Client: The site on this target, an FHA domain-containing protein from Cyanophyceae, mixes greasy side chains on its strands with charged residues and exposed backbone in its loops. How does a nanobody cover such a surface and make up for the water it strips from the polar groups?

The target sequence is: MSQPTQPDSVTQLQAHQPRLVHVRTGTVVQIPRHQNVLLMGKPNDHLPPDINVAVFPDADVVSRIHARLVVQDAQLAIEDMGSTNGTYVNGQRLRPGERCSLQVGDWIALGKEDKVTFLLQQE

The starting nanobody is: QVQLVESGGGLVRTGGSLRLSCAASGSIDRLSLIKWYRQAPGLQREWIATIVHEGLKVYASSVEGRFTGSRENEETVYLYLNNLEPEDTAVYYCEVLDVSTGQSYWGQGTQVTVSS

The predicted pose of the binder on its target:
Amino acid sequence: MSQPTQPDSVTQLQAHQPRLVHVRTGTVVQIPRHQNVLLMGKPNDHLPPDINVAVFPDADVVSRIHARLVVQDAQLAIEDMGSTNGTYVNGQRLRPGERCSLQVGDWIALGKEDKVTFLLQQE
Amino acid sequence: QVQLVESGGGLVRTGGSLRLSCAASGSIDRLSLIKWYRQAPGLQREWIATIVHEGLKVYASSVEGRFTGSRENEETVYLYLNNLEPEDTAVYYCEVLDVSTGQSYWGQGTQVTVSS
Repeated sequence: MSQPTQPDSVTQLQAHQPRLVHVRTGTVVQIPRHQNVLLMGKPNDHLPPDINVAVFPDADVVSRIHARLVVQDAQLAIEDMGSTNGTYVNGQRLRPGERCSLQVGDWIALGKEDKVTFLLQQE
Repeated sequence: QVQLVESGGGLVRTGGSLRLSCAASGSIDRLSLIKWYRQAPGLQREWIATIVHEGLKVYASSVEGRFTGSRENEETVYLYLNNLEPEDTAVYYCEVLDVSTGQSYWGQGTQVTVSS
């Protein structure tokens, strides 16, 4: 009989993708499946954001280069990129250089805690 | 599928308090977003609060410190209105956004009137 030629992905259940929900508006921000680093911030001439938060209310508290999401071993983490007003996970401000692992149900605030906040969910 | 009914509105004097409730005809998914809005006569509907759970609540600046949302069970959500001012006079609405289906459900509104 012929050898198996199917890739292993055919035998796997489709994994649910994580997503961010902007808490004030309910807007869903998809996290691309094939990208290991996503910059969060506002449009600029040097390092454009993958997640453009300028579209949300109160985005004036968010730096142009604010934070990045990092995918590692099927886990998400977040890191502040030297933002003016800080990056918060579950109400706690990240320390300089801290990479904070995220789980479904965690929330991220960019800038002041209550103005631009995203809830991490699984589809 | 889910029907929402707001209640608890009424006439209250400046400085007074009210408790609004938003009752669902079925269980509200733990991950649904519960949003409160208000609309004063002649104005656009204004978002005032989003309640996810007891640890995650966000408020508009106009009501922060005076209004508190609570999600005490899977069927009813409350909004406690304290230190009310005449500018808080409006019809108050709740919305439930069911994240699993993407469907939003709205109540009919409850009137809050704050007299001087």

Consultant: The structures and shifts in binding discussed here all come from computation, not experiment. Numbering runs sequentially along each chain, with no antibody scheme.

At the start, the binder's H53 and L56 rest against target W107, its T50 and V58 against target V23, and its W47 against target R24. Binder K35 and T50 hydrogen-bond to the target backbone at R24 and V23 respectively, and binder S61 bonds to target K115. Each round edits the template, meaning the best design so far.

Client: The first round is V58->H, in CDR2, where valine leans on target V23. What happens?

Consultant: Predicted affinity is much lower, and no reliable bound arrangement emerges. Histidine is larger and more polar, so it probably fits poorly against that small hydrophobic side chain.

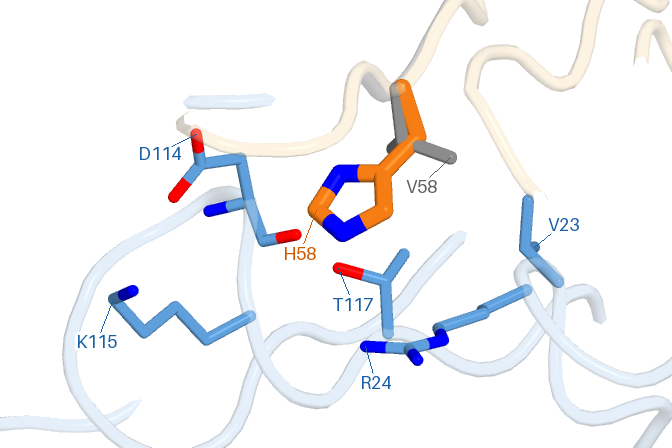
V58->H overlaid on the template's pose near target V23, R24 and D114, with the old side chain gray, the new one orange and target residues blue. Dashes in these pictures mark polar contacts in a single prediction; a bond that most other predictions lack is treated as absent in the text.

Client: What about T50->N + L56->F? In CDR2, T50 touches target V23 and bonds to its backbone, while L56 lies against target W107.

Consultant: The pair has far lower predicted affinity, with no dependable placement. Asparagine lacks threonine's methyl group and phenylalanine needs more room than leucine, so either could be responsible.

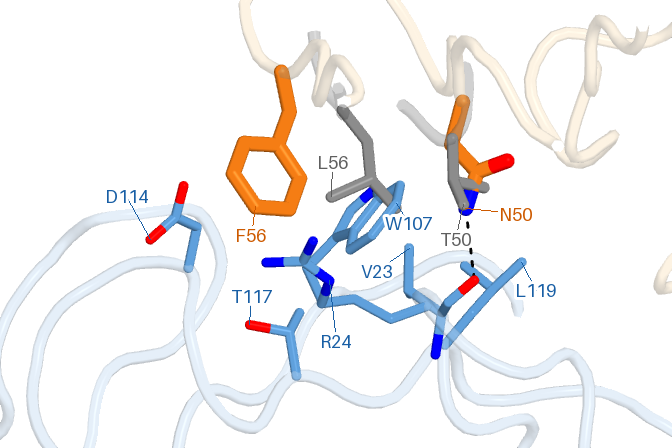
T50->N + L56->F near target V23, R24, W107 and L119.

Client: L33, in CDR1, only grazes target V21, V23 and G26. How does L33->T fare?

Consultant: It leaves predicted affinity much lower and the binding geometry uncertain. Even with light contacts, leucine may shelter a nonpolar patch that the shorter, more polar threonine cannot cover.

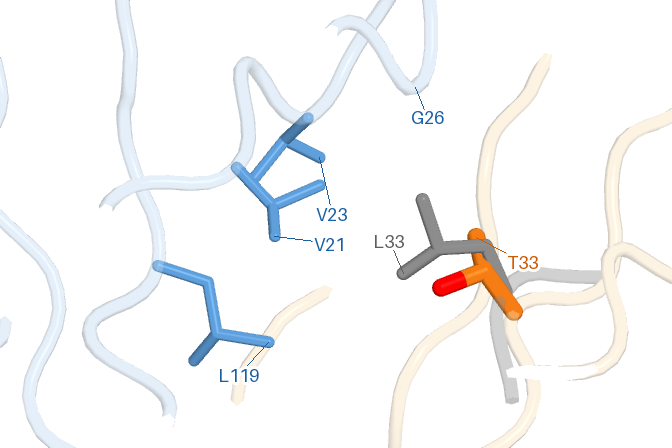
L33->T overlaid on the template's pose beside target V21, V23 and G26.

Client: Also in CDR1, L31 makes glancing contact with target Q121. What does L31->N do?

Consultant: Predicted affinity is higher, and this becomes the template. The backbone of N31 now hydrogen-bonds to target Q121. Since leucine has the same backbone, the effect is probably indirect: asparagine may favor a slightly different loop shape, or sit more comfortably in water.

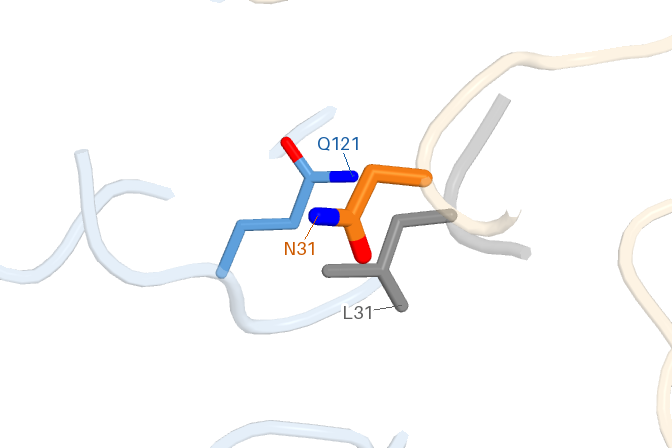
L31->N beside target Q121.

Client: And H53->I, where the CDR2 histidine sits against target W107?

Consultant: That gives lower predicted affinity. Isoleucine still meets W107, but a flat ring may suit tryptophan better than a branched chain does. Elsewhere, binder E64 comes close to target E113, and repulsion between these acids could contribute.

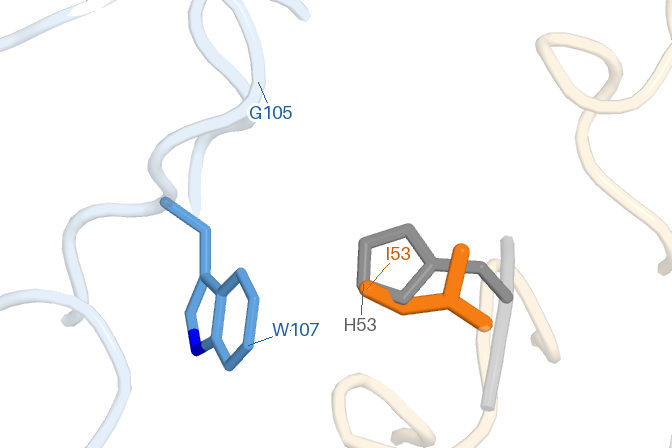
H53->I with target G105 and W107.

Client: V58->T swaps a methyl for a hydroxyl on the valine touching target V23. Does that matter?

Consultant: Yes, predicted affinity is lower. T58 only brushes target V23, R24 and D114, and the bond from binder S61 to target K115 is lost. With the shape nearly unchanged, this suggests that the position needs nonpolar character.

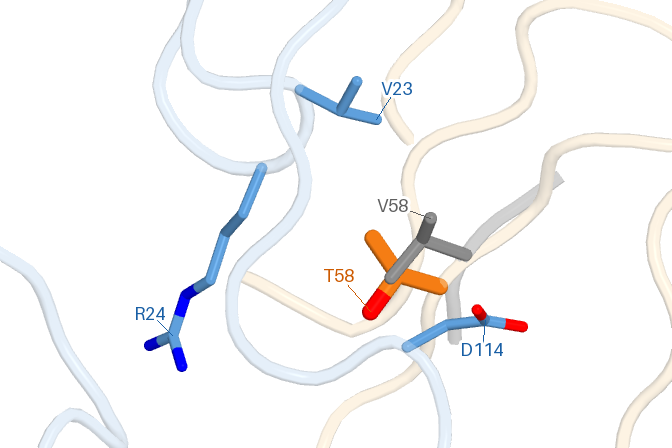
V58->T among target V23, R24 and D114.

Client: In CDR3, V99 rests on target V21. What comes of V99->Y?

Consultant: Much lower predicted affinity, and no trustworthy picture of the complex. Tyrosine's ring may be too bulky for the space valine occupies.

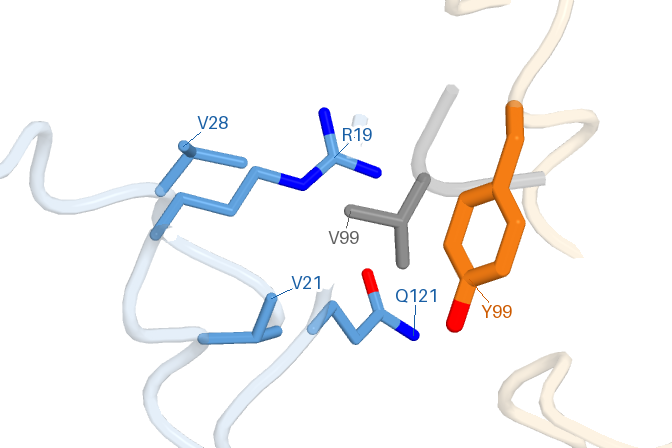
V99->Y overlaid on the template's pose near target R19, V21 and Q121.

Client: And V99->Q, at that same contact with target V21?

Consultant: Here too predicted affinity is far lower, with the binder's placement unresolved. Glutamine is longer and more flexible, and probably cannot reproduce the compact fit of a side chain that branches next to the backbone.

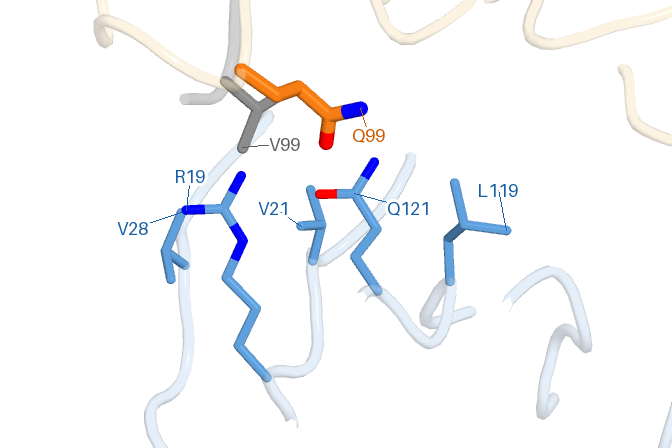
V99->Q with target R19, V21, V28 and Q121.

Client: In the template, L33 lightly touches target V21, H22, V23 and G26. What about L33->M?

Consultant: Predicted affinity comes out lower, although methionine makes fuller contact, settling against target V21, V23 and L119. The contacts do not explain the loss. One possibility is the cost of holding a flexible side chain still.

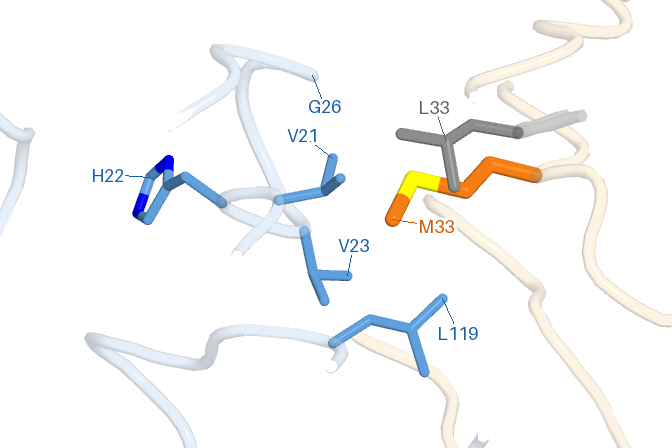
L33->M near target V21, V23, G26 and L119.

Client: Binder L56 now lies across target W107 and L119. How does L56->E turn out?

Consultant: Its predicted affinity is much lower, and no convincing complex forms. A carboxylate against those hydrophobic residues would likely give up water and get little in return.

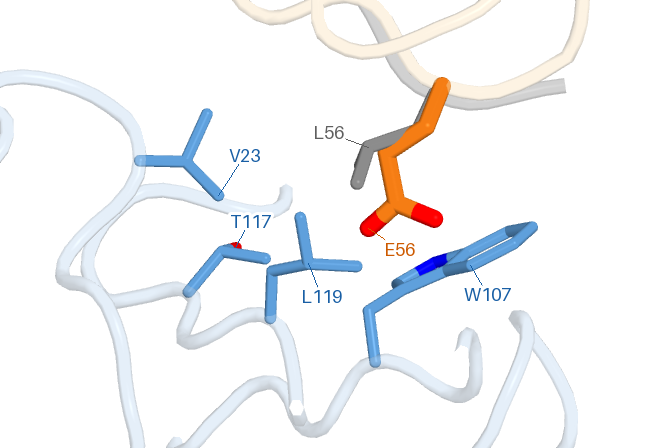
L56->E overlaid on the template's pose by target W107, T117 and L119.

Client: L56->S puts a small, uncharged residue where leucine meets target W107 and L119. The result?

Consultant: Again far lower predicted affinity, without a settled orientation. Charge therefore seems not to be the whole problem, since serine probably leaves the hydrophobic surface uncovered.

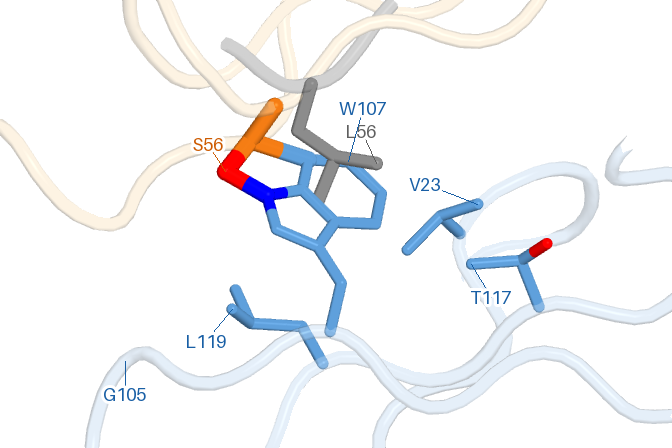
L56->S near target V23, W107 and L119.

Client: Take L56->Y + V99->A, which changes the leucine on target W107 and L119 and the valine on target V21.

Consultant: Together they make predicted affinity much lower, and the new contacts cannot be trusted. Tyrosine may crowd one patch while alanine leaves a gap at the other, but their effects cannot be separated.

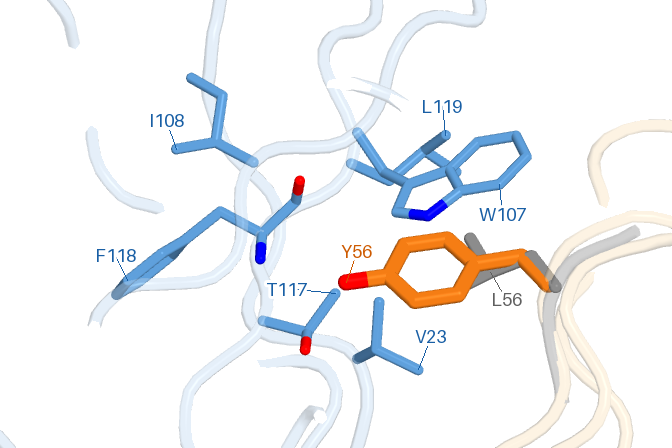
L56->Y overlaid on the template's pose near target W107, T117 and L119.

Client: What of L56->R + S100->A? L56 covers target W107 and L119, and S100 in CDR3 just reaches target R19.

Consultant: Predicted affinity is far lower, with no clear bound position. A charge on the hydrophobic patch is a plausible cause, given the single edits at 56, though losing serine's hydroxyl may also matter.

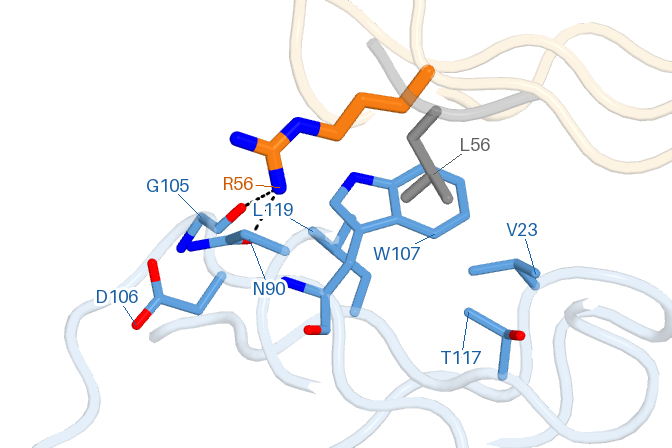
L56->R with target D106, W107 and L119.

Client: V99->T exchanges a methyl for a hydroxyl on the valine touching target V21. What follows?

Consultant: Higher predicted affinity, so T99 joins N31 in the template. Threonine keeps the contact with V21, hydrogen-bonds to target R19 and Q121, and also bonds to R19 through its backbone. It seems to preserve valine's shape while offering a hydroxyl to polar neighbors. The same swap at 58 gains no such bonds, which may be why the outcomes differ.

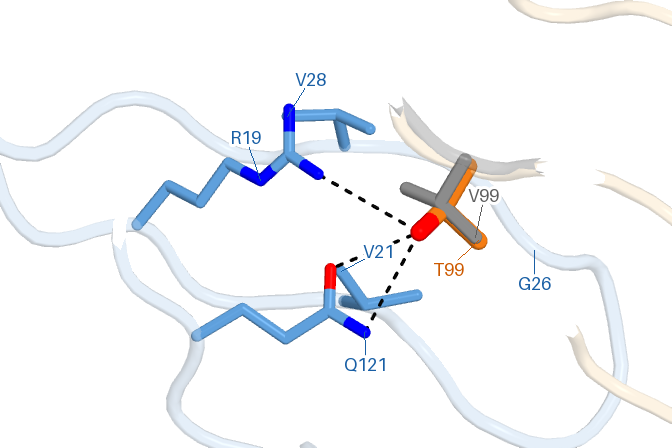
V99->T among target R19, V21 and Q121.

Client: Next is E54->R + G102->Q. Neither E54 in CDR2 nor G102 in CDR3 has a lasting contact with the target.

Consultant: With this pair, predicted affinity is higher, and both edits enter the template. Q102 hydrogen-bonds to the backbone of target G26, while R54 still has no consistent partner. The new bond is an appealing explanation, but the charge reversal could act at a distance, so neither edit earns the credit alone.

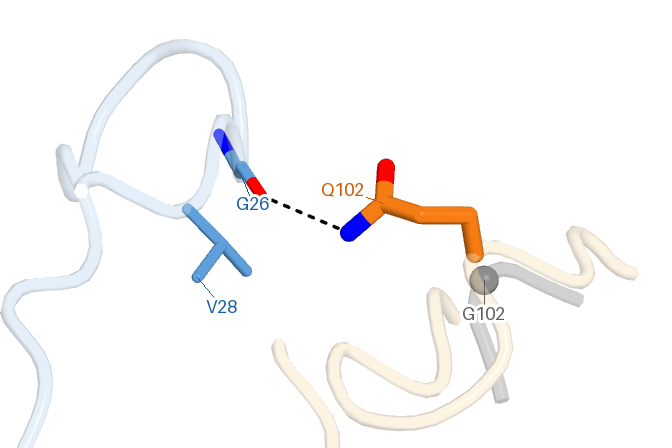
G102->Q beside target G26 and V28.

Client: Binder S100 now bonds to target R19, and Q102 to the backbone of target G26. How about S100->E + Q102->T?

Consultant: Predicted affinity ends up lower. E100 merely skims R19, forming no salt bridge despite the opposite charges, and T102 has no regular contact. Glutamate may be too long for one bond and threonine too short for the other, though the share of each is unknown.

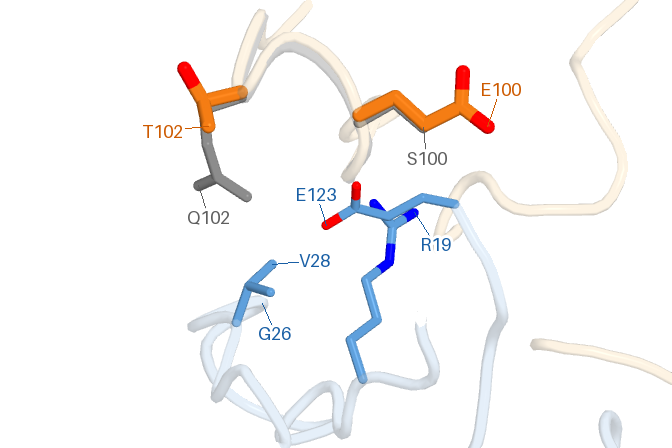
S100->E + Q102->T near target R19, G26 and V28.

Client: Consider L56->I + T99->E. L56 meets target W107 and L119, while T99 touches target V21 and bonds to R19 and Q121.

Consultant: The variant shows much lower predicted affinity and no reliable fit. Glutamate gives up threonine's compact shape, and isoleucine's branch point may alter the packing at 56. Either could account for it.

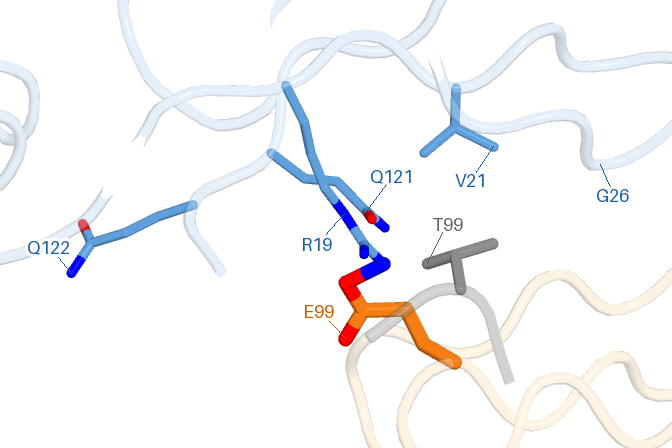
T99->E with target R19, V21 and Q121.

Client: And V58->R + T99->V? V58 sits on target V23, and T99 engages target R19, V21 and Q121.

Consultant: Far lower predicted affinity, with the complex poorly defined. Valine at 99 cannot make the hydroxyl's bonds, but earlier templates tolerate it. That points to the large, charged arginine at 58 as the likelier main cause, although it is not tested alone.

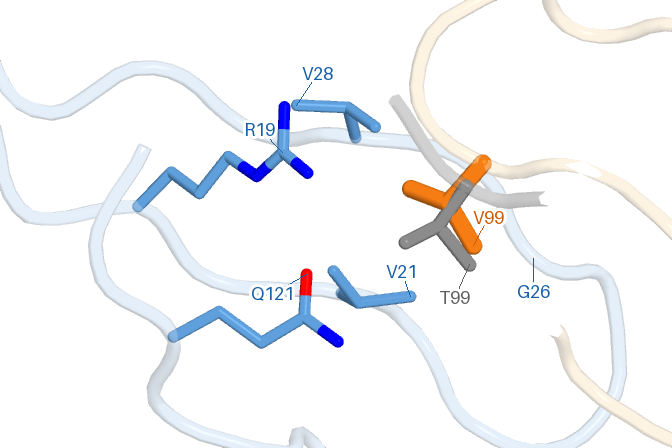
T99->V near target R19, V21 and Q121.

Client: What does L56->I + T99->H do, replacing the leucine on target W107 and L119 and the threonine by target R19, V21 and Q121?

Consultant: Predicted affinity is much lower, and the binder finds no definite position. A ring at 99 may be too large, as tyrosine seems to be. Isoleucine at 56 appears only alongside edits at 99, so its own effect stays unknown.

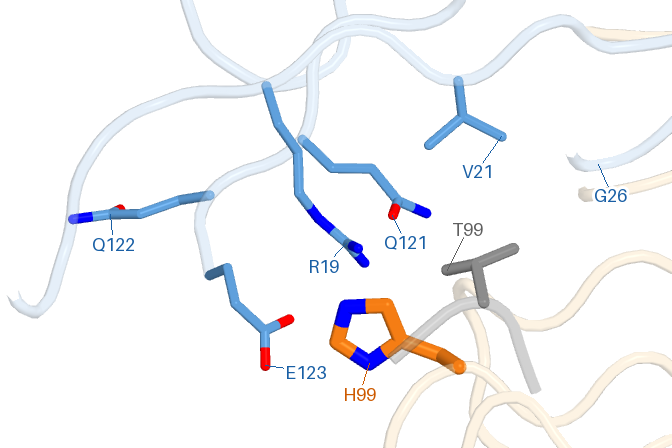
T99->H overlaid on the template's pose near target R19, V21 and Q121.

Client: Which design is best overall?

Consultant: The one carrying L31->N + E54->R + V99->T + G102->Q. Its predicted affinity is much higher than the starting nanobody's, and its interface is modelled with confidence.

Its sequence is: QVQLVESGGGLVRTGGSLRLSCAASGSIDRNSLIKWYRQAPGLQREWIATIVHRGLKVYASSVEGRFTGSRENEETVYLYLNNLEPEDTAVYYCEVLDTSTQQSYWGQGTQVTVSS

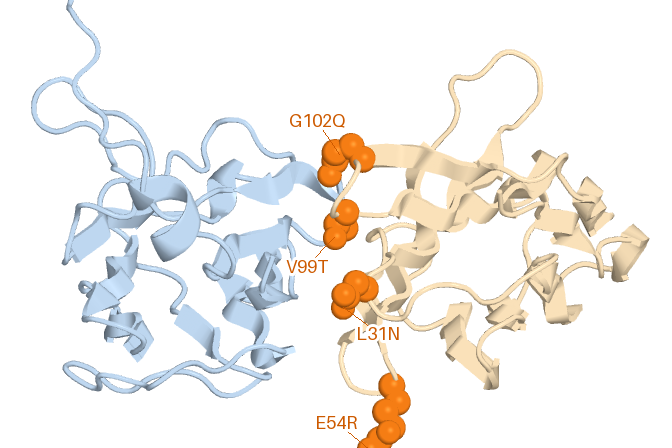
The whole final complex, with the target pale blue, the binder pale orange and the side chains that differ from the start as orange spheres.

Client: So what does this target want from a binder?

Consultant: The predictions favor a closely fitted hydrophobic center: leucine at binder position 56 over target W107 and L119, valine at 58 and leucine at 33 against target V23, and histidine in preference to isoleucine at 53 beside W107. Binder W47 and L97 add packing on target R24 and G26, while binder K35 and T50 bond to the backbone of the target's V23 to T25 loop, though none of these is edited alone.

Around that center, they favor neutral polar residues of suitable reach. Threonine at 99 covers target V21 while bonding to R19 and Q121, serine at 100 bonds to R19, and glutamine at 102 reaches the backbone of G26. Asparagine suits 31, where the binder's backbone meets target Q121.

They disfavor charged or small polar residues at 56, polar or bulky ones at 58, and long or ring-bearing ones at 99. Neither extra contact nor a nearby opposite charge ensures higher predicted affinity. The favored designs keep the nonpolar fit intact and add hydrogen bonds at its edge.